# Mutating a minibinder against a bacterial RNA 2',3'-cyclic phosphodiesterase

The target is a bacterial RNA 2',3'-cyclic phosphodiesterase.

Target sequence: MVRLFVALNIPSDIKEYLLNTCRHLAVHPDKFRWETPDKIHLTLKFIGEVEDNLVDSIKTELDFIKNYHSFNFSVSKFDFFFRNGEPRILWAGLKTDDPIDNLIEEINRRLEKFSIPAERRKFKPHLTMLRIKIHPGEKFIQAFKNYELGKLNFTAKNISLIRSRLSTASAKYSEIKKYKLK

Starting binder sequence: DDDDEEEEKLKAVIYESFRAYGISDSYIDTFLEYVRDGFSGYYDKEGMVELAYLATRGKLSDSVLEKIVDKYFQ

Here is the predicted structure of the unmutated complex.
Amino acid sequence: MVRLFVALNIPSDIKEYLLNTCRHLAVHPDKFRWETPDKIHLTLKFIGEVEDNLVDSIKTELDFIKNYHSFNFSVSKFDFFFRNGEPRILWAGLKTDDPIDNLIEEINRRLEKFSIPAERRKFKPHLTMLRIKIHPGEKFIQAFKNYELGKLNFTAKNISLIRSRLSTASAKYSEIKKYKLK
Amino acid sequence: DDDDEEEEKLKAVIYESFRAYGISDSYIDTFLEYVRDGFSGYYDKEGMVELAYLATRGKLSDSVLEKIVDKYFQ
Repeated sequence: MVRLFVALNIPSDIKEYLLNTCRHLAVHPDKFRWETPDKIHLTLKFIGEVEDNLVDSIKTELDFIKNYHSFNFSVSKFDFFFRNGEPRILWAGLKTDDPIDNLIEEINRRLEKFSIPAERRKFKPHLTMLRIKIHPGEKFIQAFKNYELGKLNFTAKNISLIRSRLSTASAKYSEIKKYKLK
Repeated sequence: DDDDEEEEKLKAVIYESFRAYGISDSYIDTFLEYVRDGFSGYYDKEGMVELAYLATRGKLSDSVLEKIVDKYFQ
């Protein structure tokens, strides 16, 4: 069994800028386990566990991605997601006017032949910057919520089929196939 | 990896709940990994139900999944 997902790749300079900005805003940045650059991506499709002999067929079925044009995004804000009133995720919001929903719908349709269920939620693009275990304090929260990101734009040029493997510390990602957008 | 006692207790409850519906451990492992490492855009209750639906290959109803996922939301 192989665990797979499809992700839109974020340019390295954007990830580095966002992480550096986050560290600058944090009161005690070294106390937090910031996401590493290799974990910062935009998931387009959660595939899950599949039989090993399906991987090549899935790779080929996703070749249609190369027919899409590059996606232009802006980074809109920092904000938090809460669970039971506690902050759990610090995220950077993404916006695009490009037809990324069409791509996601086609990925879902193309993968149905492999018994991979279609995603049913509306896509909400964002980048996870920090997974929060212990409440970081109200000053931390207000620093991010009050921060105004200037114009920060990028073009996403690649989408990857990624294998996830459990390791002793966290999941390890390996790229199975990269699909270059036009 | 934070091995706090609360997280391990919660994981055990999640395994027990899914196993009661005949879900194999490999799918439960996938759900737990995505909640931990790939929980992007899926951190409210509705989103975690969607992750569970996807991880378990759509085998369980939303009402069953919601009941299991409620363990994260008390």

All structures and binding changes described here are computational predictions, not experimental observations.

## Trial 1: D3E

What does lengthening an acidic side chain in the binder's first helix do?

Result: D3E ranks about level with the starting binder, which remains the working design. D3 has no steady contact with the target, and E3 only grazes target R88, K133 and I134. The extra reach seems to add little.

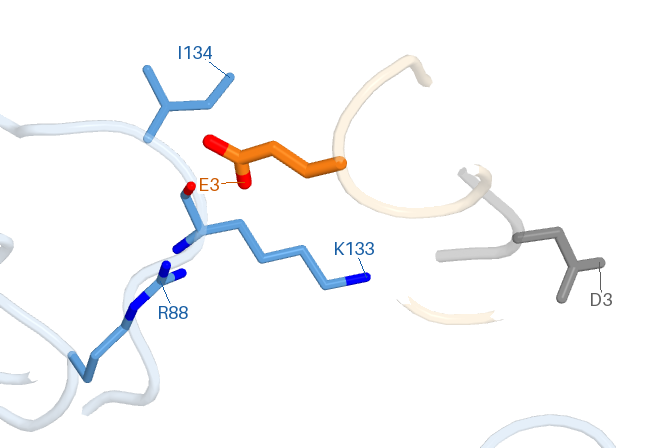
D3E near target R88, K133 and I134, with the old binder laid onto the new pose, the old side chain gray, the new one orange and target residues blue. The close-ups each come from a single predicted structure, whose polar contacts are dashed; the discussion ignores those that don't recur across predictions.

## Trial 2: D2Q and Y34I

What happens when D2Q removes a charge in helix 1 and Y34I removes a ring in helix 2?

Result: The pair is predicted to destabilize the complex and is dropped. Binder position 2 has no steady target contact in either form, while I34 rests against target F46, as Y34 does. A smaller, branched side chain may cover that aromatic surface less well, but neither mutation is tested alone.

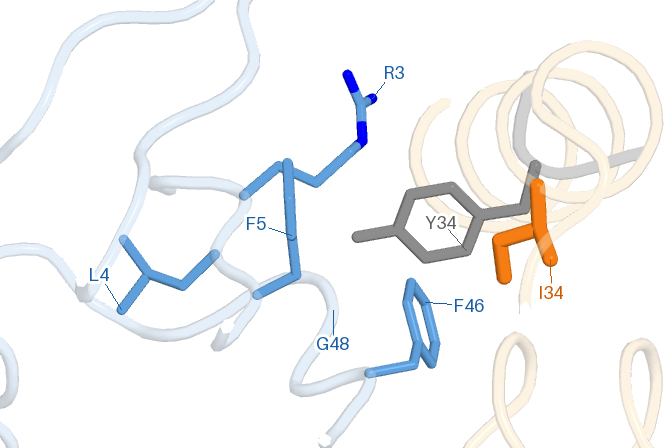
Y34I beside target R3, L4, F5, F46 and G48.

## Trial 3: G41L and Y42S

How does the binder's loop after helix 2 respond to G41L and Y42S?

Result: Expected affinity hardly changes, and neither mutation is kept. The backbone of G41 hydrogen-bonds to target R121 and H126, whereas L41 only brushes target F46 and R121. S42 gives up the tyrosine's hydrogen bond to target E119 and its packing against R121. Binder E46 now packs against R121, perhaps compensating in part, but the contacts do not fully explain this tolerance.

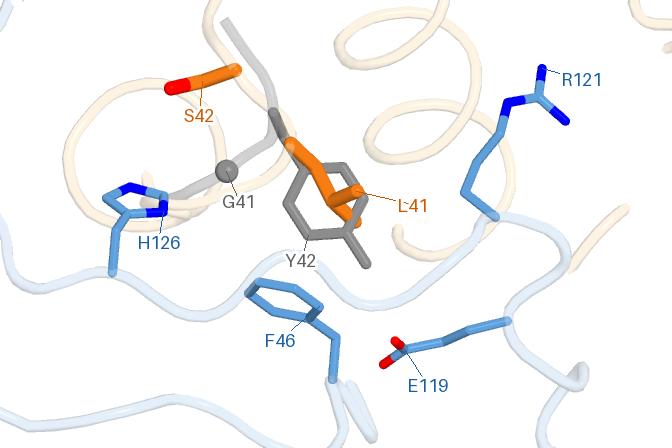
G41L and Y42S with target F46, E119, R121 and H126.

## Trial 4: D29E

Does the longer reach of D29E matter in helix 2?

Result: The variant ranks about the same, so the working design stays. D29 barely reaches target R3, while E29 forms a salt bridge with it. Binder E33 already pairs with that arginine, so a second acidic partner may have little to offer.

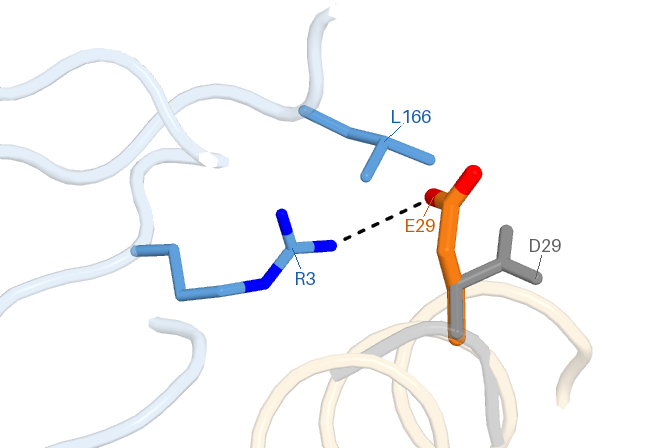
D29E near target R3 and L166.

## Trial 5: D3E and Y42S

What comes of combining D3E in helix 1 with Y42S in the loop?

Result: Predicted stability is essentially unchanged, and the pair is set aside. E3 skims target K133. S42 loses the hydrogen bond to target E119 and retains only a glancing contact with R121, while binder D37 gains a salt bridge to target R131. Again the tyrosine looks replaceable, possibly because other contacts adjust.

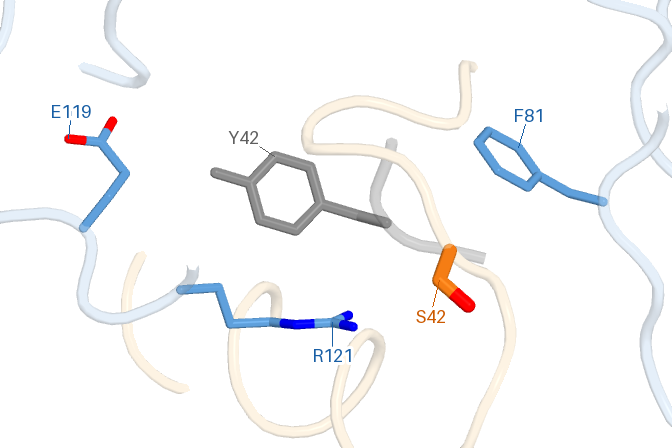
Y42S with target F81, E119 and R121.

## Trial 6: D1W and G47Q

What is the effect of adding bulk with D1W at the binder's N-terminus and G47Q in helix 3?

Result: Together they are expected to reduce affinity, and both are discarded. Like D1, W1 finds no steady partner. Q47 packs against target R121, which the glycine barely meets, and the binder shifts. Binder R36 and D37 lose their backbone hydrogen bonds to target R131, and R36 sits near that residue's like charge. Binder T30 loses its bond to target E49. D37 gains a hydrogen bond to target T128 and a salt bridge to R131, apparently too little to compensate. Bulk at position 47 may drive the shift, though it is not isolated.

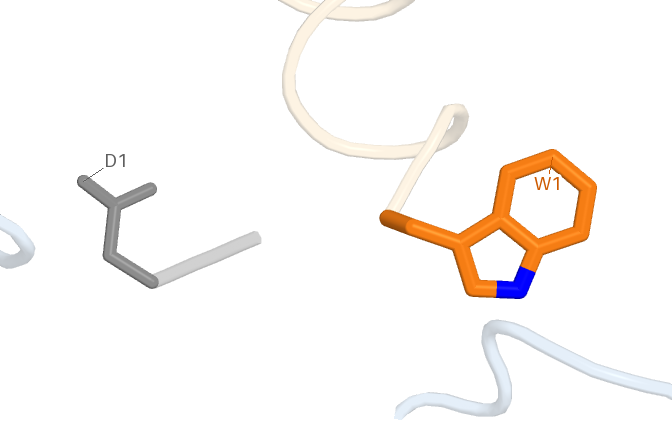
D1W, with the old binder laid onto the new pose and no target residue close enough to draw.

## Trial 7: T30R

How does T30R, a long, positive side chain in helix 2, fare?

Result: It ranks lower, so T30 stays. The threonine hydrogen-bonds to target R3 and E49 and packs against R3, whereas R30 only lies against E49. The pose shifts, separating binder Y27 from target E49 and binder E33 from target S164 and A171, although new contacts form, including a salt bridge from binder D37 to target R3. Arginine is probably too long here, or repelled by R3.

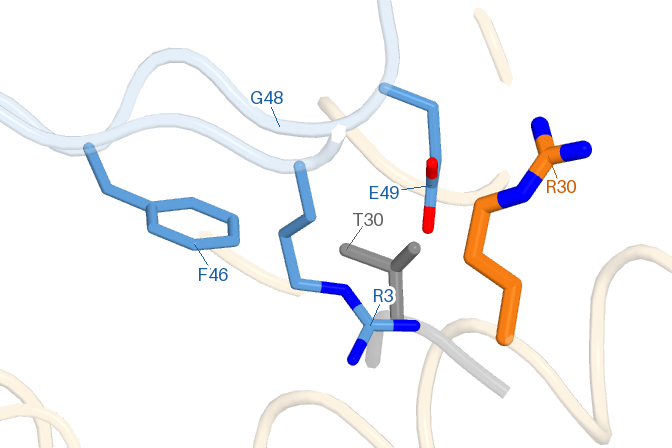
T30R among target R3, F46, G48 and E49.

## Trial 8: E33H

What follows when E33H replaces an acid in helix 2 with a histidine ring?

Result: No appreciable change in affinity is expected, and E33 is retained. The glutamate makes a salt bridge to target R3, a hydrogen bond to S164 and a contact with A171. H33 exchanges these for packing against target L166, seemingly an even trade.

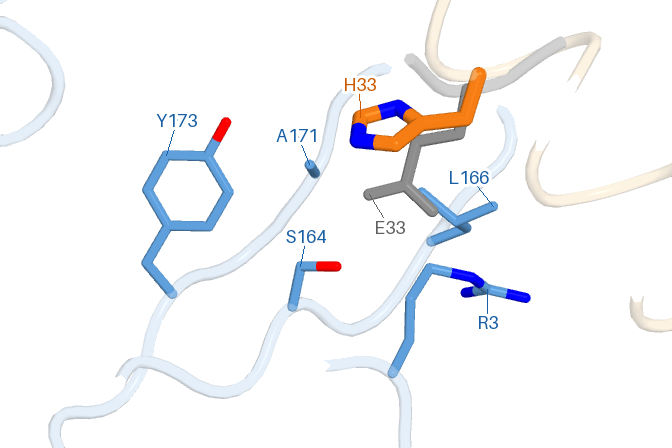
E33H with target R3, S164, L166, A171 and Y173.

## Trial 9: D44F and L51F

What do two phenylalanines, D44F in the loop and L51F in helix 3, bring?

Result: They are predicted to destabilize the complex and are not kept. F44 packs against target R83 in place of the aspartate's salt bridge to R121. F51 presses on target F46, which L51 only grazes. The lost charge or crowding by either ring could be responsible. More hydrophobic contact does not guarantee a higher rank.

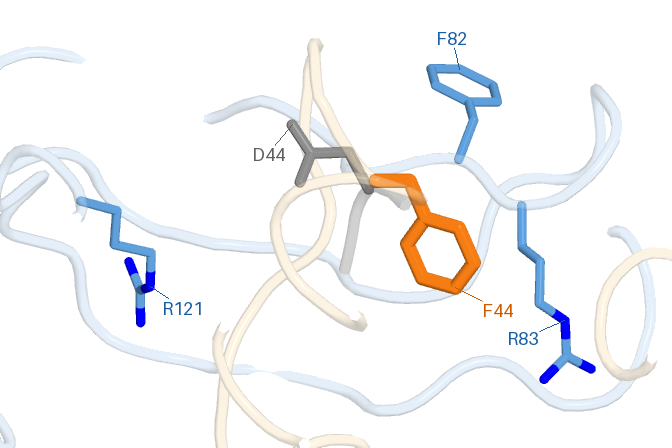
D44F near target F82, R83 and R121.

## Trial 10: R36D

Does reversing a charge in helix 2 with R36D make a difference?

Result: The ranking barely moves, and the working design is unchanged. Both R36 and D36 hydrogen-bond to target R131 through their own backbone, which may explain why the side chain's charge matters so little.

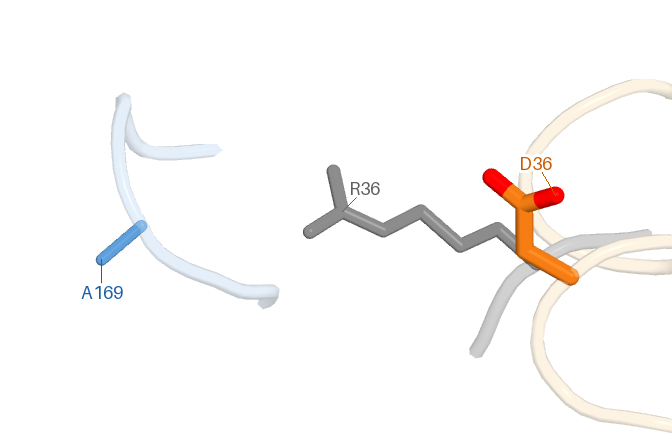
R36D beside target A169.

## Trial 11: R36H

What about histidine at the same position, R36H?

Result: This mutation is also predicted to be neutral and is not adopted. H36 preserves the backbone hydrogen bond to target R131, supporting the idea that this position accepts varied side chains.

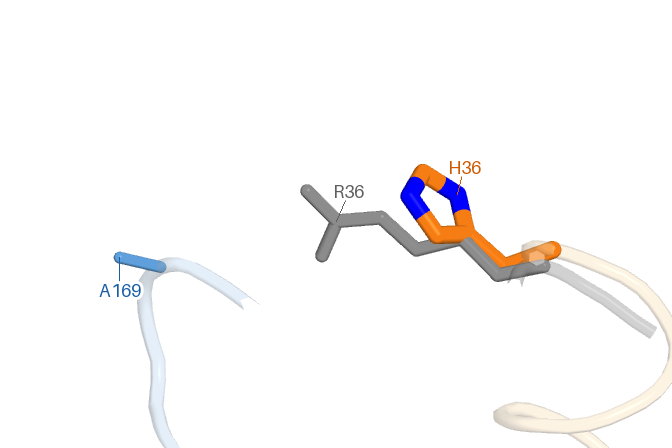
R36H beside target A169.

## Trial 12: D2P and E46D

How do D2P at the start of helix 1 and E46D in helix 3 affect the complex?

Result: Its predicted stability stays about the same, so neither is carried forward. Binder position 2 still lacks a steady target contact, and either acid at position 46 only brushes target R121. Proline is often tolerated in a helix's first turn, which may apply here.

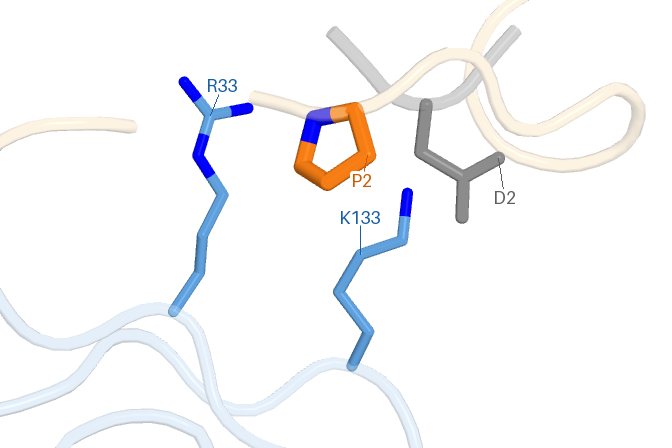
D2P with target R33 and K133.

## Trial 13: Y34F

What does Y34F, the removal of a single hydroxyl in helix 2, do?

Result: It is expected to enhance affinity and joins the working design. F34 keeps the packing against target F46 and adds target S164. Elsewhere, binder F39 meets target F5, binder S26 hydrogen-bonds to target E49, and the backbone bond to target R131 passes from binder R36 to G38. Binder S40 and D44 lose their links to target H126 and R121, respectively. Without a hydroxyl that needs a polar partner, the ring probably settles better against this largely nonpolar patch. The earlier Y34I pair suggests that the ring itself matters too.

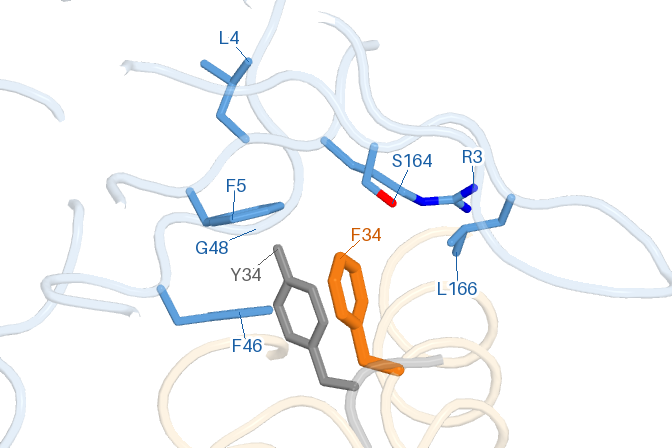
Y34F among target R3, F5, F46, G48, S164 and L166.

## Trial 14: R36Q and Y43W

What happens with R36Q in helix 2 and a larger loop aromatic, Y43W?

Result: The pair ranks higher, and both mutations enter the working design alongside Y34F. With F34 present, R36 hydrogen-bonds to the backbone of target S167 and T168, whereas Q36 merely skims L166. Y43 packs against target F81, I89 and H126 and hydrogen-bonds to H126. W43 keeps that packing, extends it to target W91 and bonds to T128 instead. Binder S40 also gains a bond to T128, and binder F73 meets target F81. The broader indole plausibly fills this hydrophobic site better, but no trial isolates Y43W, so the credit belongs to the pair.

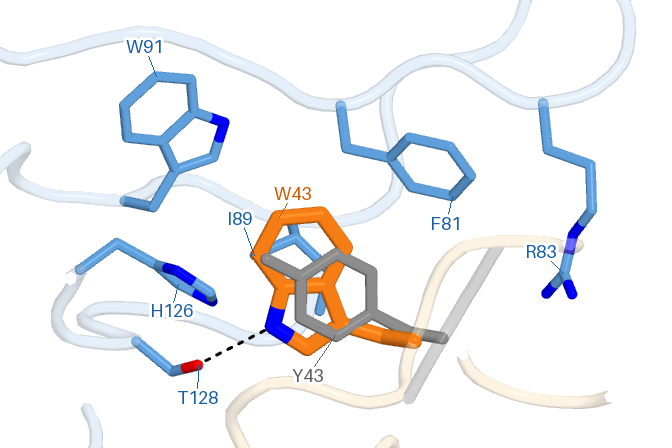
Y43W with target F81, R83, I89, W91, H126 and T128.

## Trial 15: E33G and F34Y

How does helix 2 respond when E33G removes a side chain and F34Y restores the hydroxyl?

Result: The combination is predicted to destabilize the complex severely and is rejected. G33 loses the salt bridge to target R3 and the hydrogen bond to S164, and hardly reaches L166. In the working design, F34 nestles among target R3, F5, F46 and S164. Y34 keeps only F46 of these and hydrogen-bonds to the backbone of target G48. Undoing Y34F probably explains part of the loss, and flexible glycine may also weaken the helix.

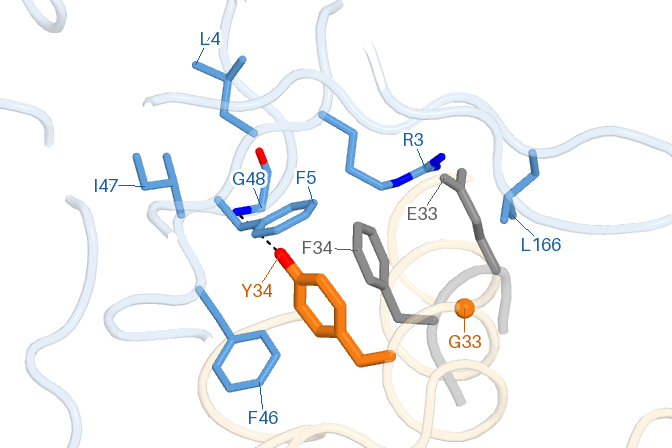
F34Y and E33G near target R3, F5, F46, G48 and L166.

## Trial 16: Q74N

Does shortening the binder's C-terminal side chain with Q74N matter?

Result: Expected affinity is about the same, and Q74 stays. Either amide makes only a passing contact with target N84, so little seems to depend on its length.

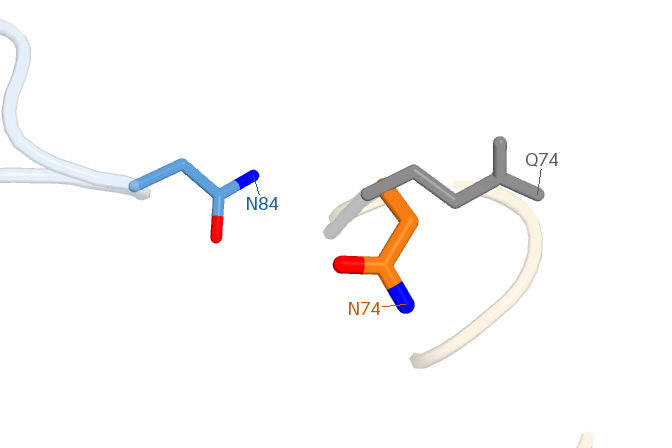
Q74N beside target N84.

## Trial 17: M48D

What does M48D, an acid in place of a hydrophobic residue in helix 3, do?

Result: The variant ranks far lower and is discarded. M48 only grazes target R83, so its target contacts do not explain the drop. The variant's pose is too uncertain to assign new contacts. Methionine may support the binder's own fold, where a short, charged side chain would be costly to bury.

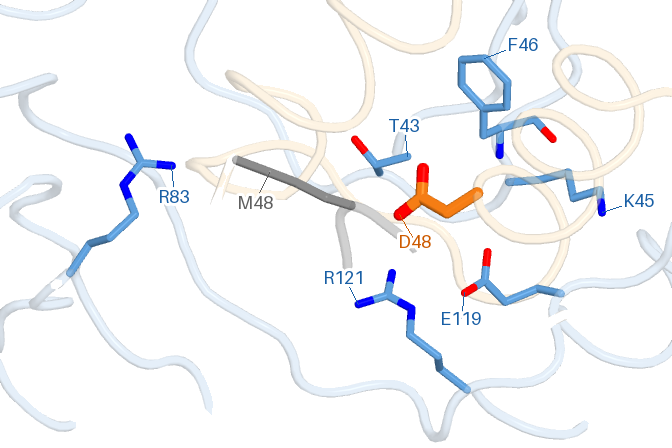
M48D, with the variant laid onto the earlier design's pose, near target T43, K45, F46, R83, E119 and R121.

## Trial 18: F34Y and W43H

What results from pairing F34Y in helix 2 with a smaller loop ring, W43H?

Result: The pair is expected to reduce affinity sharply, and the working design stands. Y34 again trades packing against target R3, F5 and S164 for a bond to the backbone of G48. H43 keeps target F81 and I89 and the bond to T128, but no longer packs against W91 or H126. Lost packing at both sites likely contributes, in shares that cannot be separated.

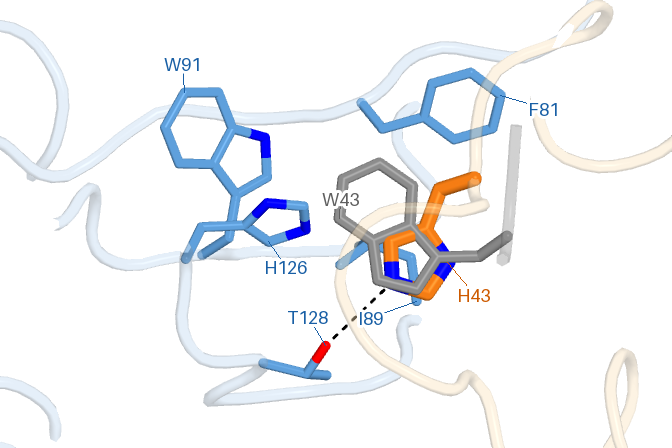
W43H with target F81, I89, W91, H126 and T128.

## The final design

The best design carries Y34F, R36Q and Y43W. It ranks far higher than the starting binder, and its interface is predicted with confidence.

Final binder sequence: DDDDEEEEKLKAVIYESFRAYGISDSYIDTFLEFVQDGFSGYWDKEGMVELAYLATRGKLSDSVLEKIVDKYFQ

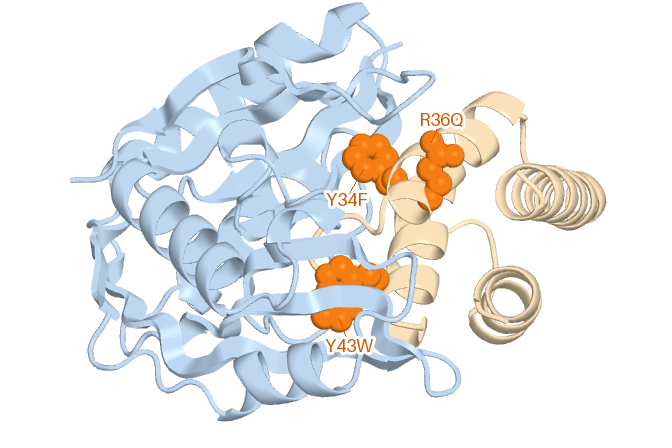
The whole final complex, with the target pale blue, the binder pale orange and the side chains that differ from the start as orange spheres.

## What this target wants from a binder

The predictions favor two aromatic anchors. At binder position 34, phenylalanine suits the patch formed by target R3, F5, F46 and S164. At position 43, tryptophan spans target F81, I89, W91 and H126 and bonds to T128, though its support comes from paired mutations.

Around these anchors, small, polar T30 fits beside target R3. Binder F39, L51, L54 and A55 cover target F46, and binder E50 and D62 pair with target R120, although none of these six is tested alone. Binder positions 3, 29, 36 and 74 tolerate the substitutions tried, and position 33 accepts histidine.

The predictions argue against tyrosine at position 34, arginine at 30 and aspartate in place of M48. Paired trials also suggest caution with isoleucine at 34, glycine at 33, histidine at 43 and added bulk at 44, 47 or 51. Overall, they favor well-fitted aromatic packing over additional salt bridges.